# Designing a minibinder against an S4 domain

A phenylalanine sits one residue from the end of the target chain, and the starting binder gathers side chains from three helices around it. The target is an RNA-binding S4 domain-containing protein from Actinomycetes, and the binder has 89 residues.

Target sequence: MSDEPIRLGQFLKFTGLADTGGEAREWIQAGKVTVDGDVETRRGRQLADGMVVEVTLPQGTTRRAVVGEEYDPFS

Starting binder sequence: QEVVSLRNVERVLRPVLYAGKYGSRYPRAAIEAIARLRVSPEIRRLAIAYLRFLNSDDGEVLNPNGRPWTGRELRARLRRRRRRARAAQ

This is the structural model for those sequences.
Amino acid sequence: MSDEPIRLGQFLKFTGLADTGGEAREWIQAGKVTVDGDVETRRGRQLADGMVVEVTLPQGTTRRAVVGEEYDPFS
Amino acid sequence: QEVVSLRNVERVLRPVLYAGKYGSRYPRAAIEAIARLRVSPEIRRLAIAYLRFLNSDDGEVLNPNGRPWTGRELRARLRRRRRRARAAQ
């Protein structure tokens, strides 16, 4: 229970791809987020190590992060 | 106030680094570990606020001005504290 897989909305906040939970939810629901190349619209989608998450930003650029890679958000 | 060592700042940040990597583990143990470290109350408060922010689906974690924290704000404040600790070593 306490070791549940990270959810997509939480992952976006952790990696800094989204700055708030509301932003994460809106981008996911608008189809701006893909998981392993497929659009995902469920904020609660559980993720597994090795999955690639991509977000299309308002400026048209994309950002990506890989689940399970070591990440230092304070670098 | 105590001089904050880089090692203690890094120990405060470790629960944050791992909480986001492997799921919504916002464990009481991580909060308790942070409470035991010899760091300033400000660093402790920010680290706990960030853990709550990461693990809240729709909840708000409010800053001292009464506005919801953003991830960018919390990371910037914690990054600044780590930078100061590195400079002091």

All structures and binding outcomes here come from computer modelling, and none is measured. Each variant is built on, and compared with, the reference, meaning the best design so far. Target residues are always marked as such, and all others belong to the binder.

## The binder's helices and the loop after helix 3

Would dropping the Y50H, D57F, R75M variant from the panel mean missing a better binder? Y50 packs against target F74, and D57 only grazes target G21 and R43. R75 hydrogen-bonds to the backbone of target K13, forms a salt bridge with target D19 and rests on target P73 and F74.

Prediction: No, binding declines sharply, and the model cannot place the variant with confidence. Methionine cannot supply arginine's polar contacts, which may matter, but the three substitutions cannot be separated.

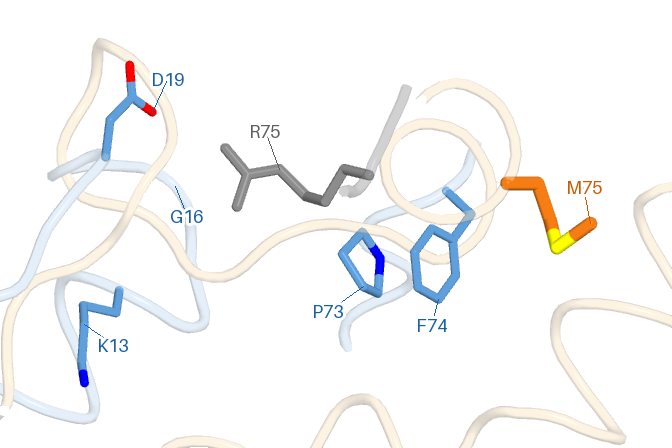
R75M, laid onto the earlier design's pose near target K13, D19, P73 and F74, with the old side chain gray, the new one orange and target residues blue. Only one of the repeated predictions is pictured each time, with dashes for its possible hydrogen bonds; the text counts only contacts that most of the models share.

What effect does P15I have on binding? P15 lies in helix 1 and makes no lasting contact with the target.

Prediction: A favourable one, and P15I enters the reference. I15 makes no lasting contact either, so the interface does not explain the gain. Proline lacks the backbone NH that a helix uses for hydrogen bonding, so replacing it may steady helix 1.

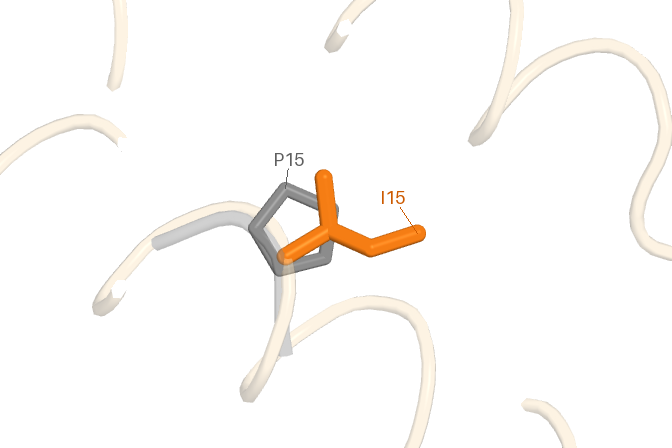
P15I, with no target residue close enough to be drawn.

Do D58Y and R72Y together leave binding better or worse? In this reference, the loop residue D58 forms salt bridges with target R25 and R43, while R72 in helix 4 only brushes target D19.

Prediction: Neither, and the reference stays. Y58 barely reaches target R43, Y72 makes a backbone hydrogen bond to target D19, and Y18 gains a hydrogen bond to target D3. Either the new bonds offset the lost salt bridges or those bridges contribute little.

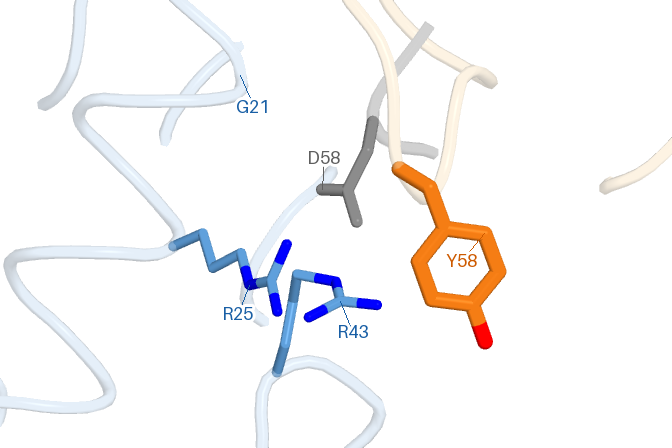
D58Y beside target G21, R25 and R43.

Would the E10R variant outcompete the reference? E10, in helix 1, has no regular partner on the target.

Prediction: Plausibly not, as they look evenly matched, and E10 stays. R10 finds no partner either, which probably explains why reversing the charge matters so little.

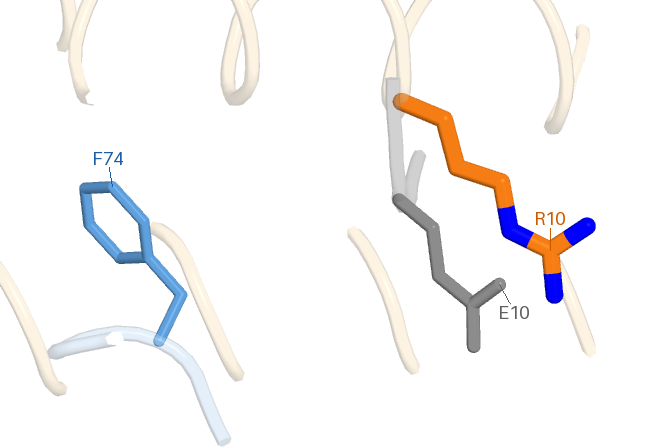
E10R, with target F74 nearby.

## The binder facing the target's N-terminal segment

Would the Y18D, Y22R variant bind better or worse than the reference? Y18 in helix 1 has no stable contact, and Y22 in the following loop only skims target E4.

Prediction: Better, and both substitutions are carried forward. R22 forms a salt bridge with target D3, G23 gains a backbone hydrogen bond to target Q10, and D18 stays out of contact. A positive side chain plausibly suits this acidic stretch, though neither substitution is tested alone.

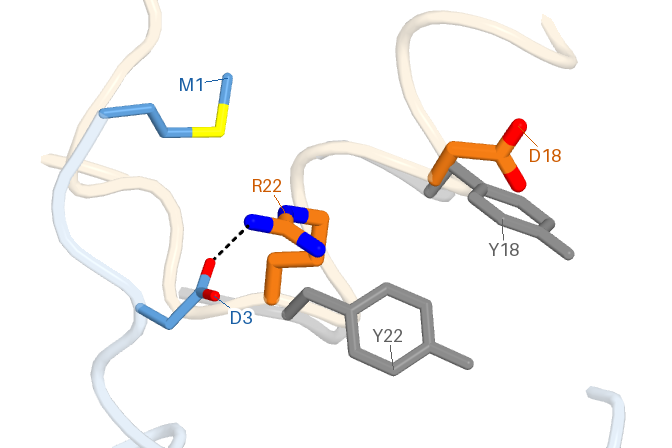
Y22R and Y18D, with target M1 and D3.

Does the G23Q, R79F variant retain, exceed or fall short of the reference's binding? G23 has its backbone hydrogen bond to target Q10. R79, in helix 4, hydrogen-bonds to the backbone of target P73 and packs on target F74 and S75.

Prediction: It falls far short. Q23 holds no steady contact, and F79 keeps only the packing on target F74. Three other contacts disappear: L13 with target F74, R22 with target D3 and S56 with target K13. Phenylalanine cannot replace arginine's hydrogen bond, but either substitution could drive the loss.

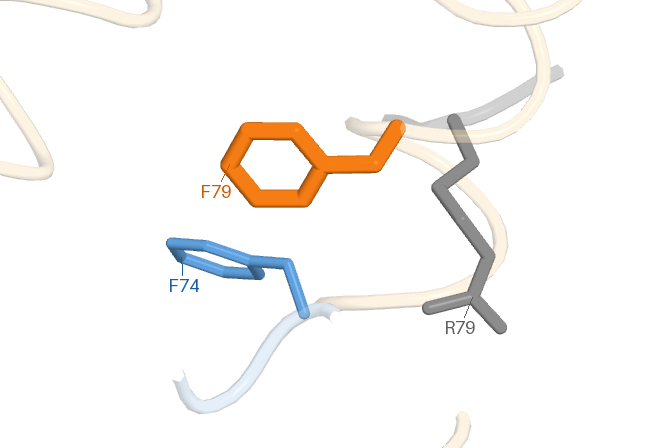
R79F beside target F74, with the old binder laid onto the new pose.

Would leaving out G23Y mean missing a better binder? The glycine's one contact is again the backbone hydrogen bond to target Q10.

Prediction: Yes, it binds better and becomes the reference. Y23 makes a backbone-to-backbone hydrogen bond with target E4 and packs on target E4, R7 and Q10. R22 now supplies a backbone hydrogen bond to target Q10. An unfavourable approach between binder R25 and target R7 goes away, although S56 loses its bond to target K13. The ring probably helps by covering a surface that glycine leaves bare.

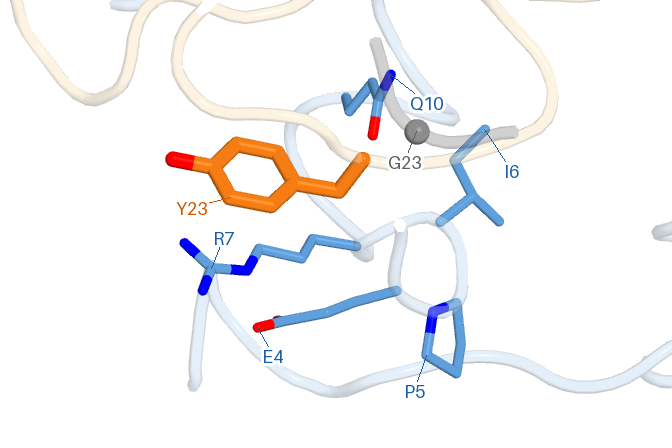
G23Y among target E4, P5, I6, R7 and Q10.

How does A29R affect binding? A29, in helix 2, makes no persistent contact with the target.

Prediction: The effect is neutral, and the reference is unchanged. Despite its length, R29 makes no persistent contact here either.

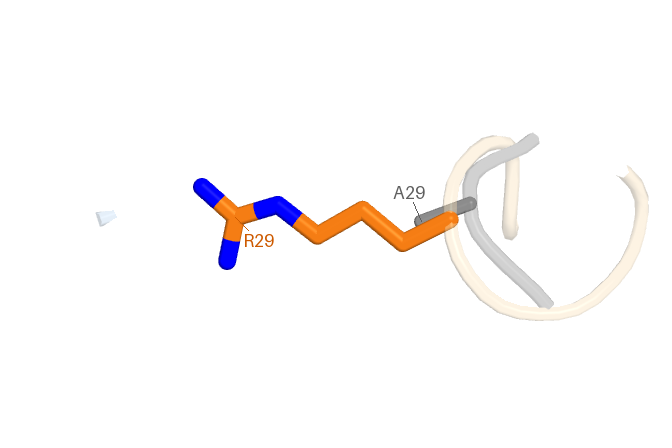
A29R, with no target residue within drawing range.

## Around target F74 and F14

Is binding better or worse with Y50A? The ring of Y50, in helix 3, lies against target F74.

Prediction: Much worse. A50 loses that contact, and binder R25 again comes close to the like-charged target R7. A methyl group probably leaves a gap in the pocket around the target's phenylalanine.

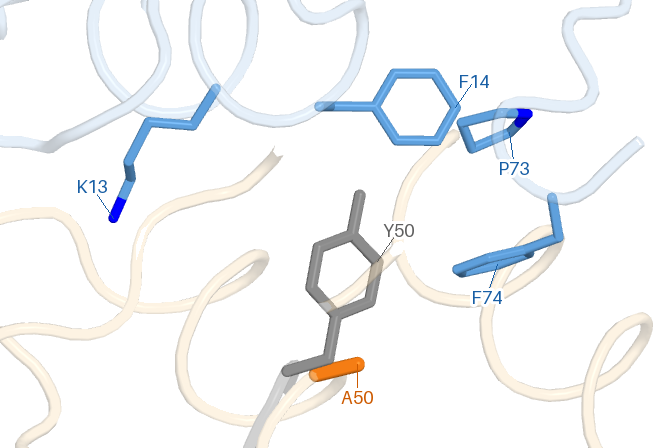
Y50A near target K13, F14, P73 and F74.

Would the L13W variant outcompete the reference? L13 packs on target F74 from helix 1.

Prediction: No, plausibly it would lose. W13 still packs on target F74, while L17 gains contact with target D72 and L54 gains a backbone hydrogen bond to target K13. These contacts do not explain the decline. The larger ring may fit the pocket less comfortably than leucine.

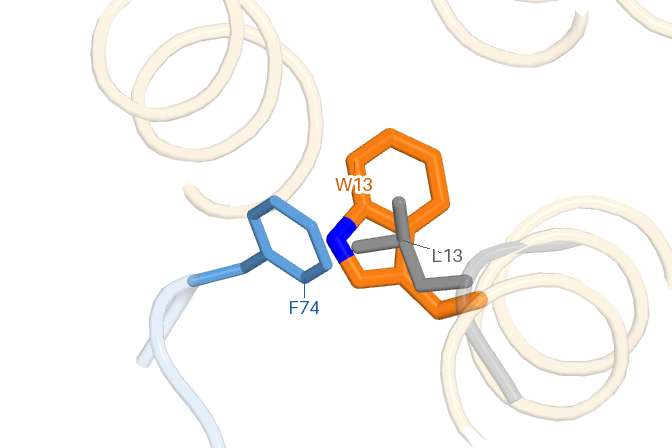
L13W against target F74.

Would the L54W variant bind more or less tightly than the reference? L54, in helix 3, packs against target K13 and F14.

Prediction: Far less tightly, and no reliable pose emerges. There are thus no new contacts to inspect, but a space that suits leucine is probably too small for tryptophan.

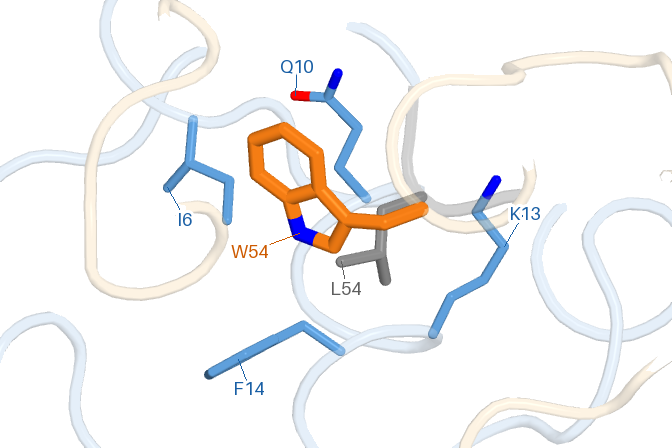
L54W with target I6, Q10, K13 and F14.

Does G20Y match, exceed or fall short of the reference? G20, in helix 1, makes a backbone hydrogen bond to target Q10.

Prediction: It falls short by a wide margin. Y20 packs on target I6 and F14 but loses the hydrogen bond. K21 leaves target F14, and R22 and Y23 lose their backbone bonds to target Q10 and E4 respectively. Glycine seems to permit a close approach, so adding a ring here may displace the whole neighbouring loop.

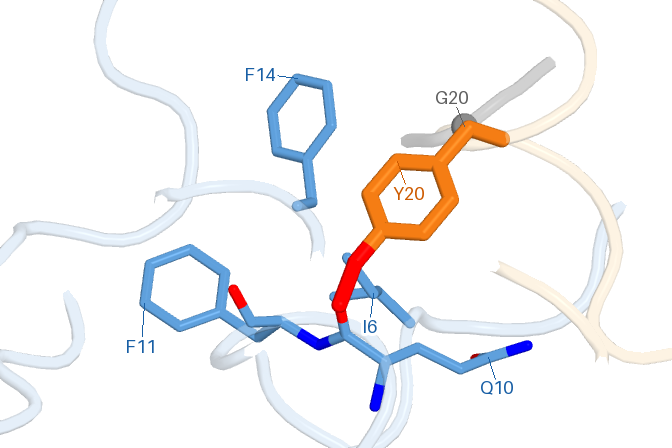
G20Y with target I6, Q10, F11 and F14.

## Around target E70 and E4

Would discarding the L17K, A29R, A76S variant mean missing a better binder? L17, in helix 1, packs on target F14, P73 and F74. Neither A29 nor A76, in helix 4, has a regular target contact.

Prediction: Yes, it binds better, and all three substitutions join the reference. K17 forms a salt bridge with target E70 while still packing on target P73, R29 reaches target M1, and S76 remains out of contact. L54 gains a backbone hydrogen bond to target K13, whereas R79 loses target S75 and R82 loses its salt bridge with target D72.

Lysine plausibly suits position 17 because its carbon chain can pack while its tip meets an acid. A29R alone makes no predicted difference, but that does not establish which substitution, or combination, helps here.

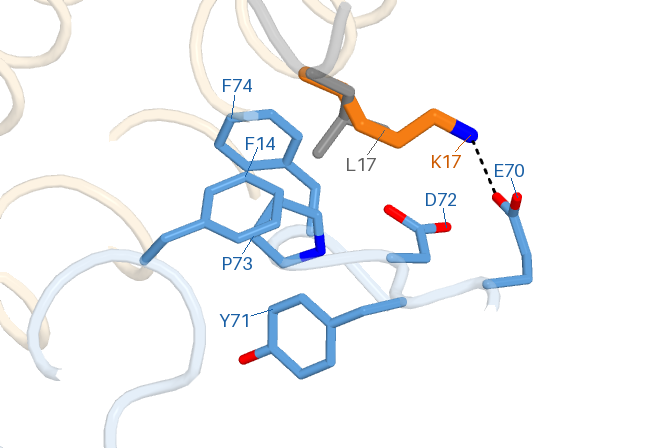
L17K with target F14, E70, P73 and F74.

What do K21E and Y23G together do to binding? K21 packs on target F14 and forms a salt bridge with target E70. Y23 bonds backbone to backbone with target E4 and covers target E4, R7 and Q10.

Prediction: Binding suffers. E21 keeps the packing but loses the salt bridge, and G23 has only a backbone hydrogen bond to target Q10. R22 loses its own bond to that residue, while binder R25 gains contact with target R7. Both the charge reversal and the missing ring are possible causes.

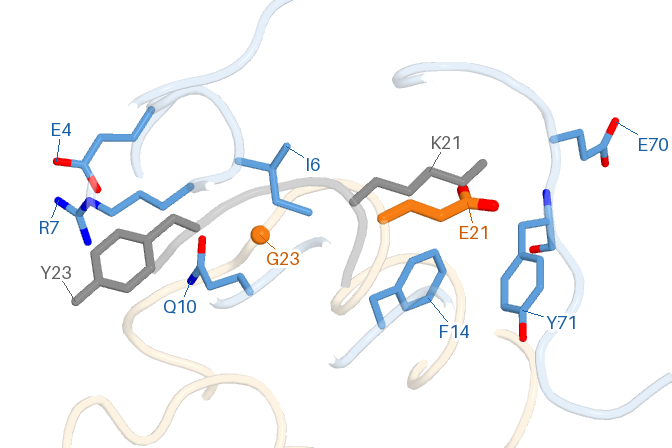
Y23G and K21E with target E4, R7, Q10, F14 and E70.

Is binding better or worse than the reference when E32A accompanies K21E and Y23G? K21 and Y23 start with the contacts just described, and E32 in helix 2 has no lasting ones.

Prediction: Worse. E21 packs on target F14 but sits near the like charge of target E70. G23 again takes a backbone bond to target Q10 as R22 loses one. A32 makes no steady contact and does not appear to compensate.

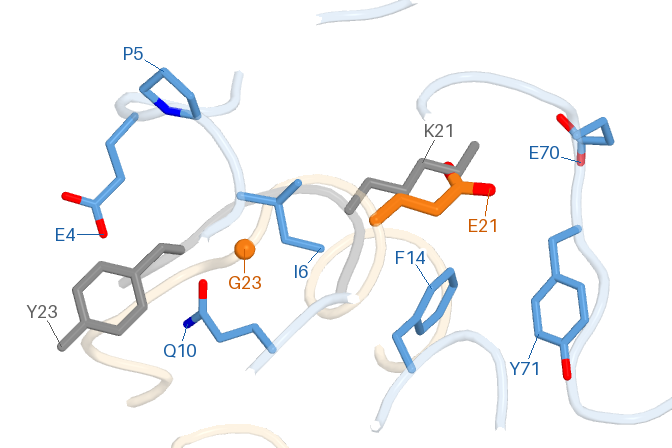
Y23G and K21E with target E4, I6, Q10, F14 and E70.

Would the Y26A, R67E variant outcompete the reference? Both residues lie in loops, and neither consistently touches the target.

Prediction: Plausibly not, since the two look level, and neither substitution is kept. A26 and E67 also lack steady contacts, which fits their apparent tolerance of changes in size and charge.

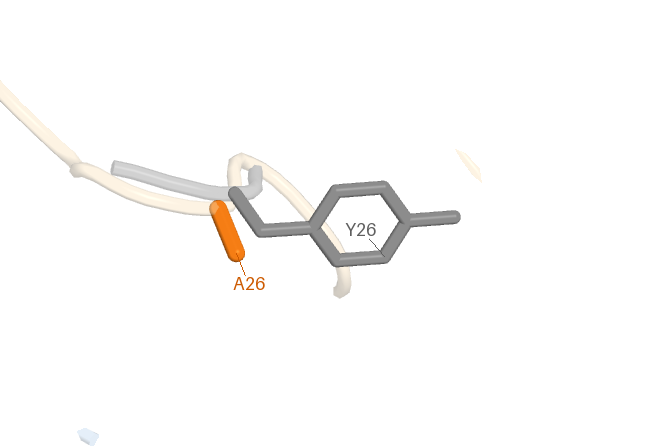
Y26A, with no target residue near enough to show.

Would Y23G on its own bind better or worse than the reference? It removes the tyrosine that bonds to the backbone of target E4 and packs on target E4, R7 and Q10.

Prediction: Worse. G23 only grazes target E4, I6 and Q10, and R22 loses its backbone bond to target Q10. R22 and binder R25 gain salt bridges with target D3 and E4 respectively, and Y26 touches target M1, yet these evidently do not replace the ring. Since Y23G alone lowers predicted binding, the two K21E variants cannot show that K21E is itself harmful.

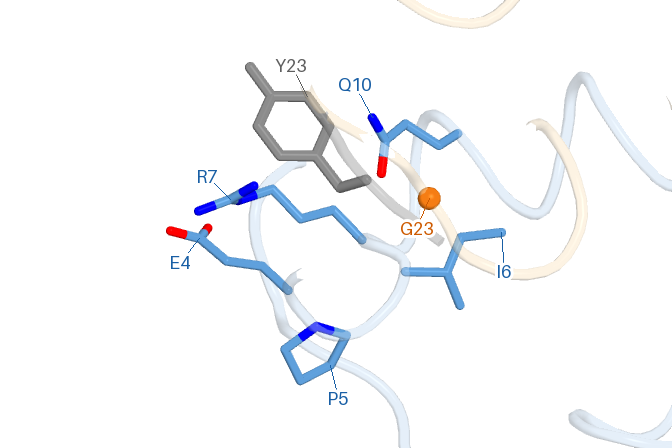
Y23G with target E4, P5, I6, R7 and Q10.

## The binder's N-terminus and helix 4

Does V4S retain, exceed or fall short of the reference's binding? V4 sits in the binder's opening loop, without a stable target contact.

Prediction: It retains it, and V4 stays. S4 makes no stable contact either, so the change in polarity probably goes unnoticed by the target.

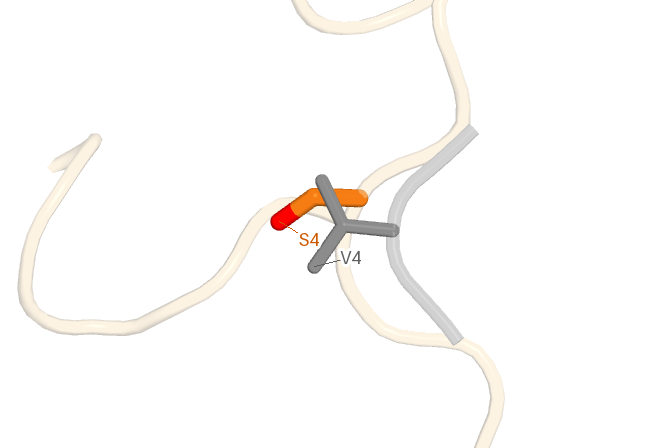
V4S, with no target residue close enough to appear.

Would setting G71I aside mean missing a better binder? G71, at the start of helix 4, forms a backbone-to-backbone hydrogen bond with target D19.

Prediction: No, binding drops steeply, and the model finds no trustworthy arrangement for the complex. The bond needs the two backbones close together, and a branched side chain probably holds them apart.

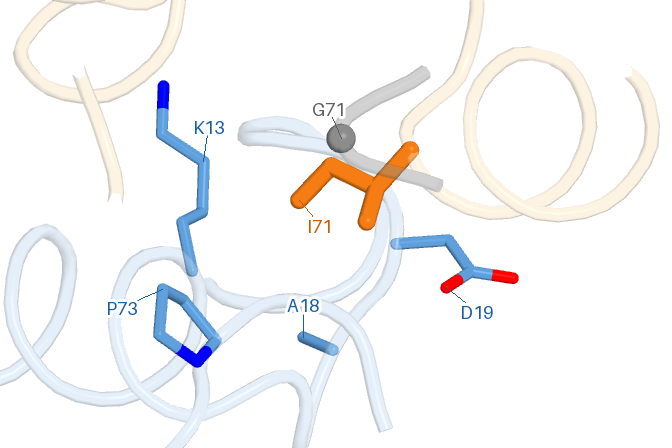
G71I with target K13, A18, D19 and P73.

## What this target wants from a binder

The best design carries P15I, L17K, Y18D, Y22R, G23Y, A29R and A76S. It is predicted to bind far better than the starting design, and its interface is modelled with confidence.

Final binder sequence: QEVVSLRNVERVLRIVKDAGKRYSRYPRRAIEAIARLRVSPEIRRLAIAYLRFLNSDDGEVLNPNGRPWTGRELRSRLRRRRRRARAAQ

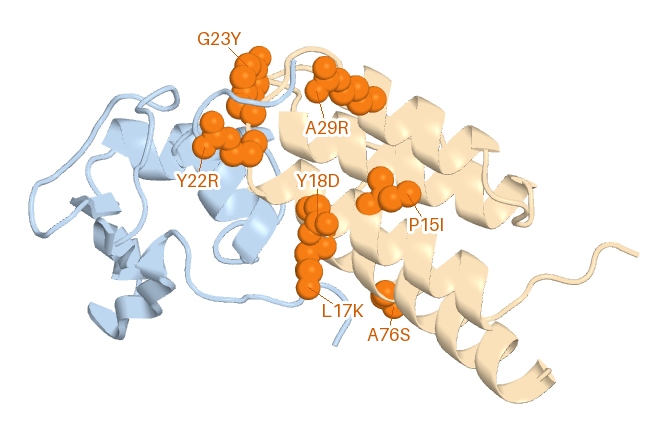
The final complex, with the target pale blue, the binder pale orange and the side chains that differ from the start as orange spheres.

The predictions favour a fitted pocket around target F74, built from L13, V16, Y50, L78 and the arginines R75, R79 and R82. These arginines also hydrogen-bond to the backbone of target K13, P73 and F74, respectively. Next to the pocket, F53 and L54 pack on target K13, and L54 also meets target F14. The modelling favours keeping the ring at position 50 and avoiding tryptophan at 13 and 54.

Where the binder's backbone approaches target Q10 and D19, the predictions favour glycine at 20 and 71. At 23 they instead favour tyrosine, lying across target E4, R7 and Q10.

The best-ranked design meets the target's acidic edges with positive side chains: K17 and K21 at target E70, R22 at target D3 and R72 at target D19, although none is tested alone. Away from the contacts, the predictions favour isoleucine over proline at 15, and they are largely indifferent to the substitutions tried at 4, 10, 26 and 67.